# Editing a nanobody against an Xre/MbcA/ParS-like antitoxin

The target is an antitoxin Xre/MbcA/ParS-like toxin-binding domain-containing protein from Pseudomonadota, possibly one domain of it.

Target sequence: MTKKSELELRIDELQILAIETFGTKTMADAWLHKENFALGATPISMAESESSLEEVKKVLSAISYGGVV

Starting nanobody (VHH): EVQLLESGGGLVQPGGSLRLSCAASGFTFGNLLTSWVRQAPGKGPEWVSGIIIANDAIYYARSVKGRFTISRDNSKNTLYLQMNSLRAEDTAVYYCARFPLRFFVTNNIDSALYRGQGTLVTVSS

Predicted starting complex, target first:
Amino acid sequence: MTKKSELELRIDELQILAIETFGTKTMADAWLHKENFALGATPISMAESESSLEEVKKVLSAISYGGVV
Amino acid sequence: EVQLLESGGGLVQPGGSLRLSCAASGFTFGNLLTSWVRQAPGKGPEWVSGIIIANDAIYYARSVKGRFTISRDNSKNTLYLQMNSLRAEDTAVYYCARFPLRFFVTNNIDSALYRGQGTLVTVSS
């Protein structure tokens, strides 16, 4: 029996969004596992709930929104 | 030559409130994280809260979330920090500063455009 938990689904979504934001898995993984001052946690740990995942997605959006700055 | 002038600090008892102001001139447009940073005596600087002017996205450090509120007025020349439920550990000089958005990537507090002299908040009985 093969299934993913809700946690695993949120982690997958976050990894996809981070890769889209940073351009490579290597850079995305580095960011996901480093403590982030604006979040007060490592980004990957915030996949543990839907509300905390939304906070991380806001930060990723802010990074993407700035673009070429 | 952005000029940042913090005000509103003072002595307050634990559990009290203060509202800090940062008057700014020469605001640059774009995707800067306009922030409050604090430095307690003998400690390194700590990022507290920030707002991205372009879209009004608001962020808080875990240590202040739920107690502090960042805002700006309609003229967009002044940044505020409403501090409620103050604790002794909130004692610090508070500065307003602007960060490039790579701060979300780097956590580099030394990358701030830091312009003011700060305003002292003392929380003591």

All structures and outcomes here come from a structural model and, though plausible, have not been checked by experiment. Residues are numbered sequentially along each chain, not by an antibody scheme.

In the binder's CDR3, Phe104 lies against target Ala38, Val59, Ala62 and Ile63, and Val105 meets target Phe22 and Ile63. Binder Phe103, Asn107 and framework Trp47 gather around Phe37 in a target loop. Binder Asn31 and Ala54 touch target Tyr65, while framework Lys65 forms a salt bridge with target Glu55.

Each candidate makes one edit to the reference, the best design so far.

## Y59E

Binder Tyr59, in CDR2, rests against target Val59. What happens with glutamate there?

Prediction: Computed binding goes down, and no reliable pose emerges. A charged group is probably a poor partner for nonpolar valine.

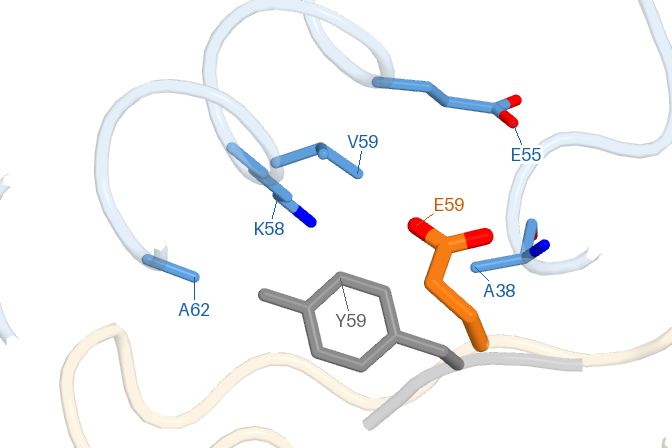
Y59E overlaid on the reference pose, old side chain gray and new orange, with target residues including Lys58 and Val59 in blue. Dashes in these pictures mark polar contacts in a single prediction; some don't hold up in repeat predictions, and the text doesn't count them.

## Y59F

What if binder Tyr59, which meets target Val59, loses only its hydroxyl?

Prediction: Computed binding is about level, so the reference stays. Phe59 contacts target Lys58 and Val59, while binder Thr106 loses its backbone hydrogen bond to target Lys34. The ring seems to matter more than the hydroxyl.

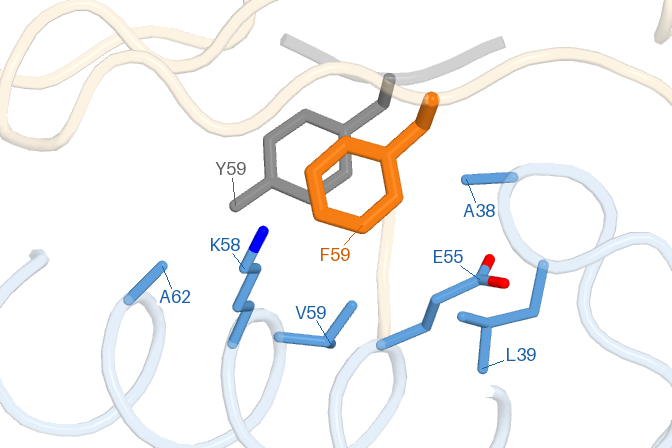
Y59F with target Ala38, Lys58 and Val59 among its neighbors.

## F104A

Binder Phe104 covers target Ala38, Val59, Ala62 and Ile63, and its backbone hydrogen-bonds to target Trp31 and Asn36. How does alanine compare?

Prediction: The edit is computed to be unfavorable, and the binder's placement becomes uncertain. A methyl group likely leaves much of this hydrophobic patch uncovered.

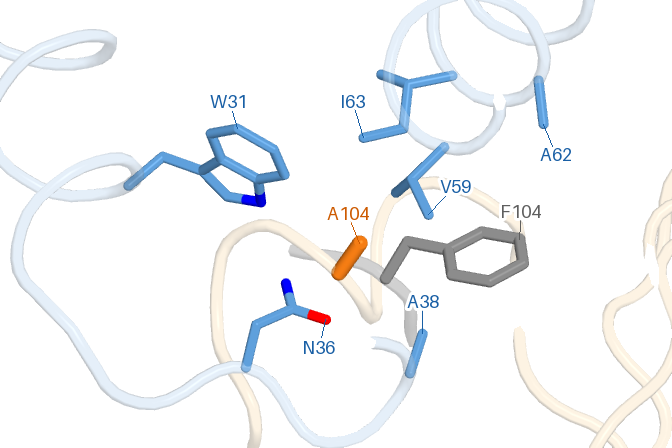
F104A with target Trp31, Asn36, Ala38, Val59, Ala62 and Ile63.

## F104E

What does glutamate do in place of binder Phe104, against target Val59 and Ile63?

Prediction: Computed binding falls, with no dependable pose. Burying a carboxylate among nonpolar side chains would strip away its water without supplying a countercharge.

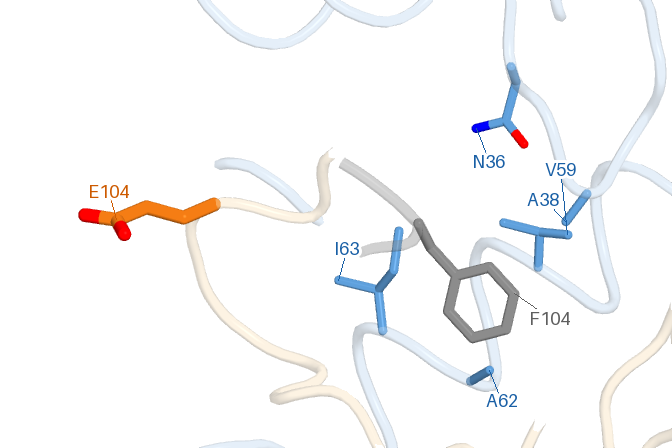
F104E overlaid on the reference pose, near target Ala38, Val59 and Ile63.

## N107I

Binder Asn107 hydrogen-bonds to the backbone of target Glu35 and Phe37 and lies against target Asn36 and Phe37. How does isoleucine fare?

Prediction: It is computed to be unfavorable, leaving the pose unresolved. Isoleucine's side chain cannot form hydrogen bonds, which probably explains the loss.

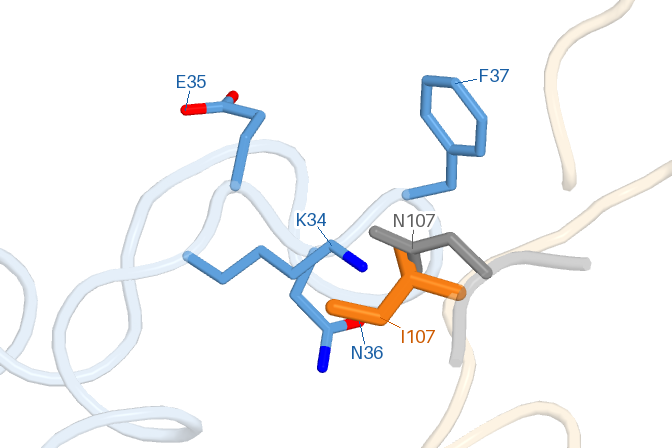
N107I beside target Lys34, Glu35, Asn36 and Phe37.

## F104V

Binder Phe104 sits on the nonpolar patch around target Val59. What follows from valine, also hydrophobic?

Prediction: Computed binding drops, and the binder cannot be placed reliably. Hydrophobicity alone appears insufficient, as short, branched valine lacks the ring's reach and flat face.

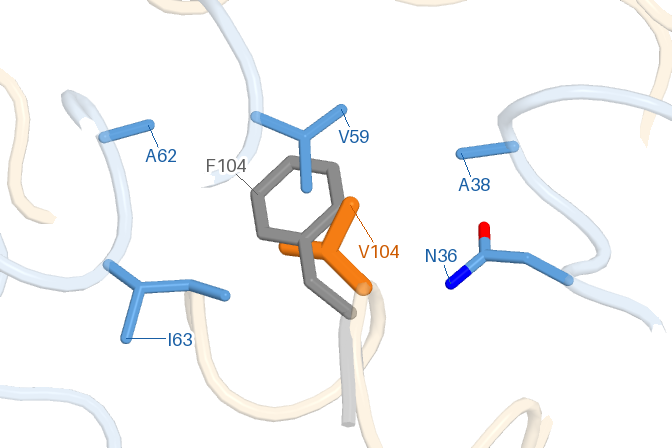
F104V facing target Ala38, Val59, Ala62 and Ile63.

## I52W

Binder Ile52, in CDR2, only grazes target Ala62. What is the effect of tryptophan?

Prediction: The result is computed to be unfavorable, with no clear pose. There may be too little room for an indole, since light contact need not mean empty space.

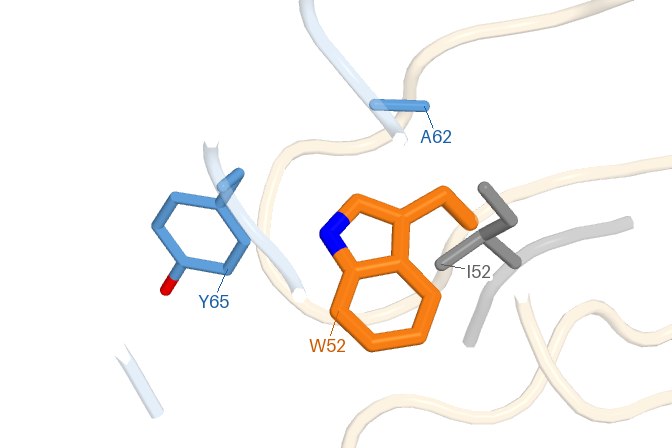
I52W near target Ala62 and Tyr65.

## N107V

What if valine, similar in size, replaces binder Asn107 where it bonds to the backbone of target Glu35 and Phe37?

Prediction: Computed binding declines, and the arrangement is uncertain. Matching the size apparently does not make up for the missing amide.

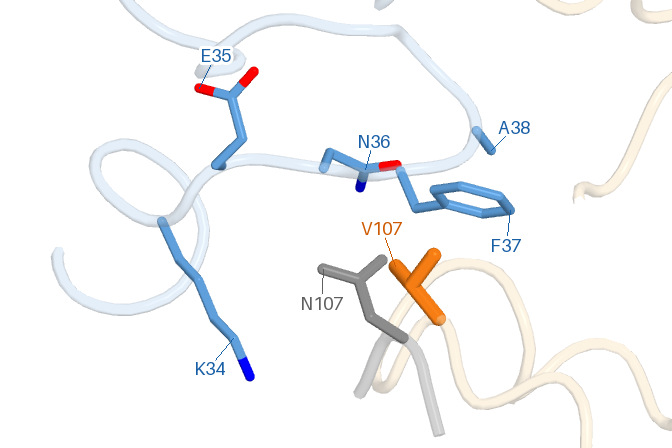
N107V along the target stretch from Lys34 to Ala38.

## F104W

Binder Phe104 spans target Ala38, Val59, Ala62 and Ile63. How does a larger aromatic compare?

Prediction: Tryptophan is computed to be unfavorable and yields no trustworthy pose. Together with the alanine, glutamate and valine candidates, this suggests a site matched to phenylalanine's size and shape.

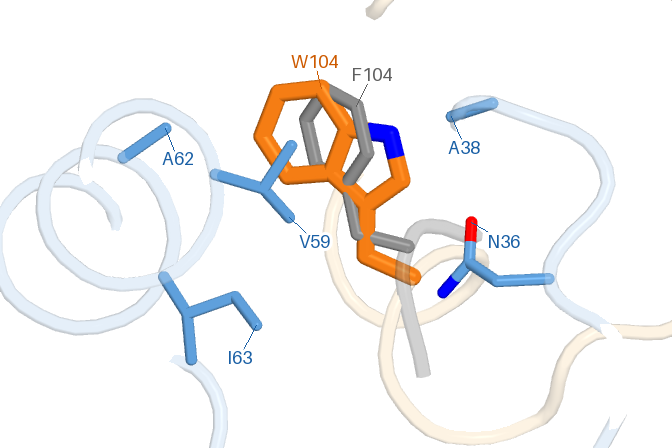
F104W with target Ala38, Val59, Ala62 and Ile63.

## I58T

Binder Ile58, in CDR2, has no consistent contact with the target. What does threonine change?

Prediction: Computed binding goes up, and this candidate becomes the reference. Thr58 only brushes target Lys58, too little to explain the gain. A smaller, polar residue may suit the binder's own surface here.

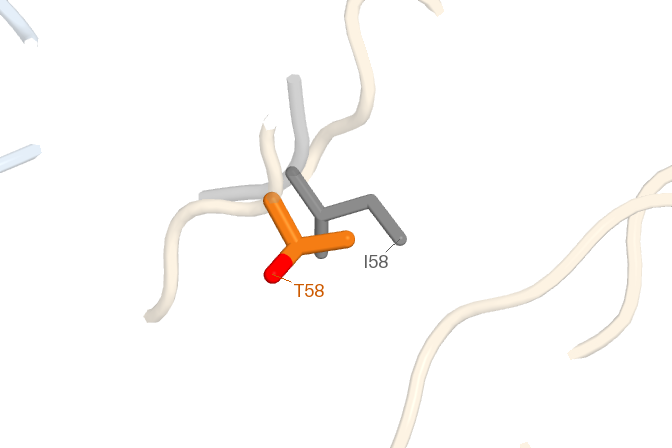
I58T, with no target residue close enough to be drawn.

## T106Y

In the reference, binder Thr106 of CDR3 lightly touches target Lys34. How does tyrosine fare?

Prediction: The edit is computed to be unfavorable, and no convincing pose results. The bulky ring might crowd the interface or reshape CDR3.

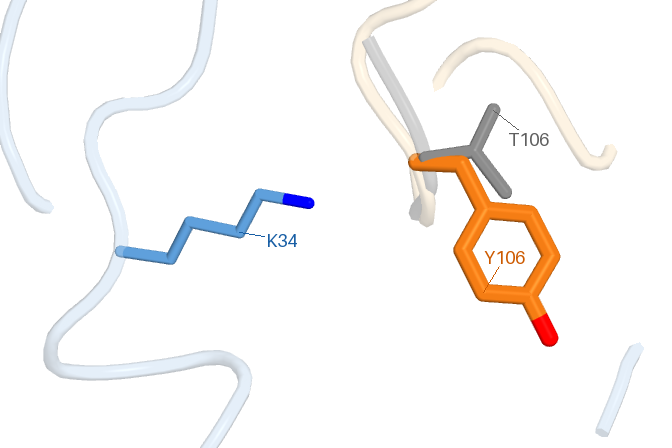
T106Y beside target Lys34.

## N107D

Binder Asn107 bonds to the backbone of target Glu35 and Phe37. What happens with aspartate, nearly identical in shape?

Prediction: Computed binding goes down, with the pose in doubt. Aspartate's side chain accepts hydrogen bonds but cannot donate them, so the loop likely calls for a neutral group that does both.

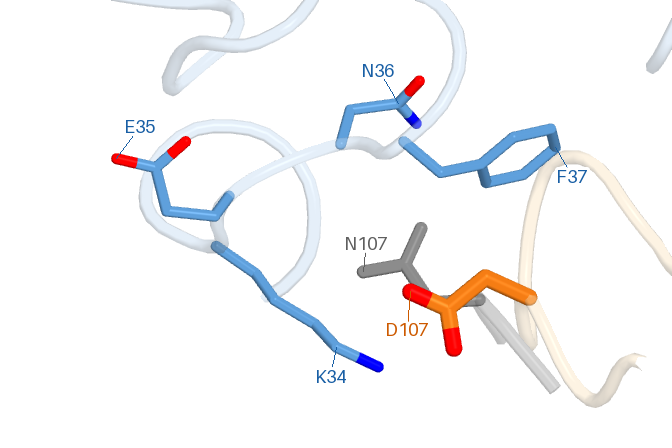
N107D next to target Glu35, Asn36 and Phe37.

## L101Q

Binder Leu101, in CDR3, skims target Ala62, Tyr65 and Gly66. What does glutamine do there?

Prediction: It lowers computed binding and leaves the placement unsettled. Leucine may shelter this largely nonpolar stretch of helix or support the shape of CDR3.

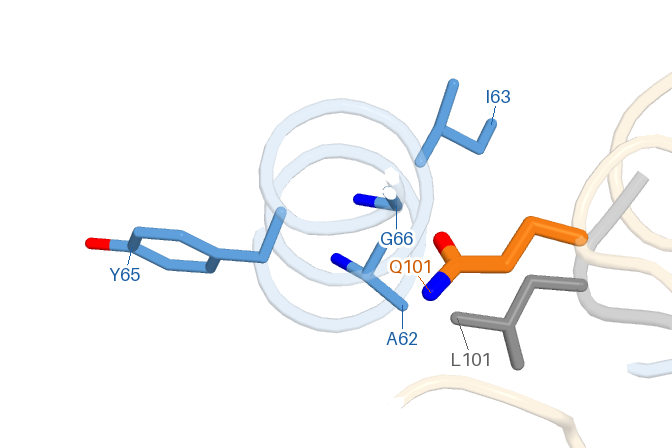
L101Q near target Ala62, Ile63, Tyr65 and Gly66.

## A57D

Binder Ala57, in CDR2, makes no lasting target contact. What follows from aspartate?

Prediction: The edit is computed to be favorable and joins I58T in the reference. Asp57 makes marginal contact with target Lys58. Their opposite charges plausibly attract, although no salt bridge appears.

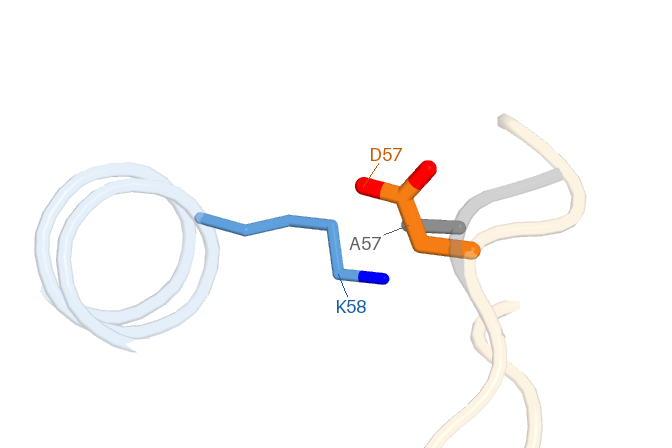
A57D with target Lys58.

## N107G

What if glycine replaces binder Asn107, the hydrogen-bond partner of target Glu35 and Phe37?

Prediction: Computed binding falls steeply, with no credible pose. Glycine removes the amide and may also loosen CDR3.

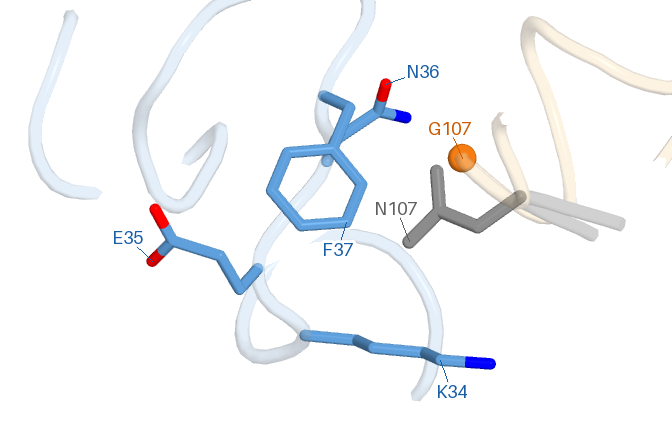
N107G opposite target Glu35, Asn36 and Phe37.

## N107M

Binder Asn107 both hydrogen-bonds to and leans on the target loop at Phe37. How does flexible methionine compare?

Prediction: It is computed to be strongly unfavorable, and its contacts cannot be assigned. Flexible nonpolar packing seems no substitute for directional hydrogen bonds.

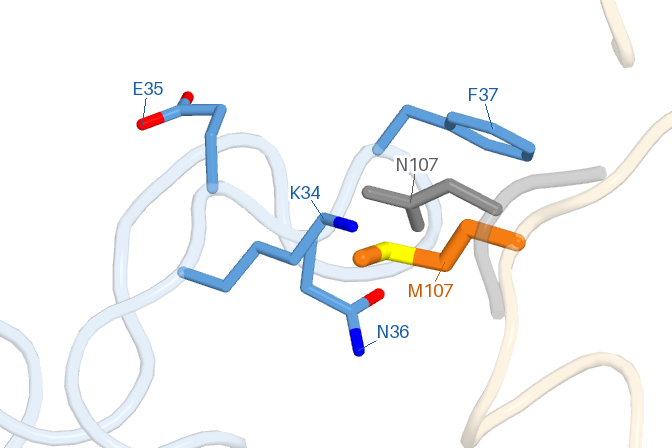
N107M alongside target Lys34 through Phe37.

## N107Y

Binder Asn107 lies against target Asn36 and Phe37 while bonding to the loop's backbone. What about tyrosine, with its ring and hydroxyl?

Prediction: Computed binding drops sharply, and no pose is secure. The hydroxyl probably sits too far out to reproduce the amide's bonds.

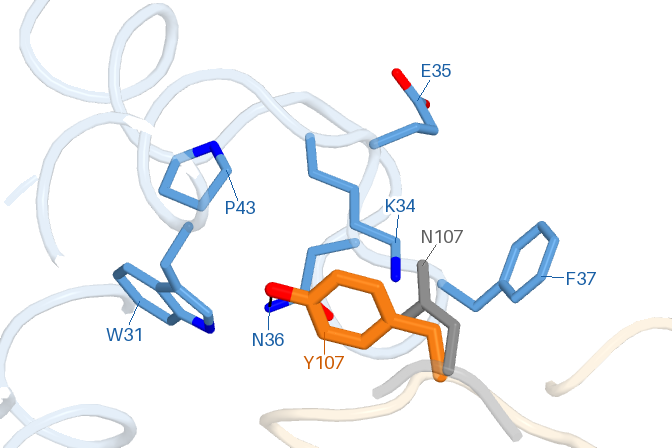
N107Y with target Trp31, Lys34 through Phe37, and Pro43.

## R102G

Binder Arg102, in CDR3, has no regular partner on the target. What does glycine change?

Prediction: Computed binding rises, making this candidate the reference. Gly102 grazes target Val68, and binder Asn107 stops packing against target Asn36. These small shifts do not explain the gain, but glycine may let CDR3 settle more easily.

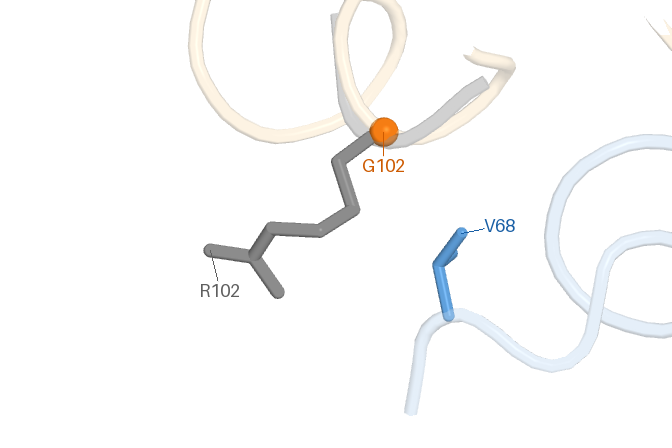
R102G near target Val68.

## The final design

The best design overall carries I58T, A57D and R102G: EVQLLESGGGLVQPGGSLRLSCAASGFTFGNLLTSWVRQAPGKGPEWVSGIIIANDDTYYARSVKGRFTISRDNSKNTLYLQMNSLRAEDTAVYYCARFPLGFFVTNNIDSALYRGQGTLVTVSS

Its computed binding is far above that of the start, and its predicted interface is moderately confident. Binder Asp57 now rests against target Lys58, and binder Ile109 against target Phe37. Framework Arg62 adds a salt bridge to target Glu35, and framework Lys65 a hydrogen bond to the backbone of target Leu39.

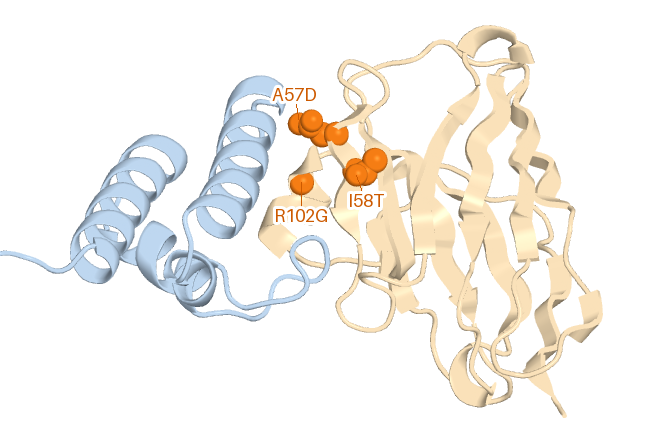
The final complex, target pale blue and binder pale orange, with the side chains that differ from the start as orange spheres.

## What this target wants from a binder

The predictions favor two CDR3 anchors: phenylalanine at 104 for the hydrophobic patch of target Ala38, Val59, Ala62 and Ile63, and asparagine at 107 for the backbone of target Glu35 and Phe37. Every replacement tried at either position lowers computed binding, even close chemical relatives.

They also favor tyrosine or phenylalanine at binder position 59 and leucine at 101. Binder Trp47, Phe103, Val105 and Ile109 supply further nonpolar contact, and binder Arg62 and Lys65 pair with target glutamates, though no candidate tests these.

The computed gains come from binder positions that previously lack stable contact: aspartate at 57 near target Lys58, threonine at 58 and glycine at 102. The predictions disfavor negative charge at binder positions 59, 104 and 107, bulky aromatics at 52 and 106, and polar glutamine at 101.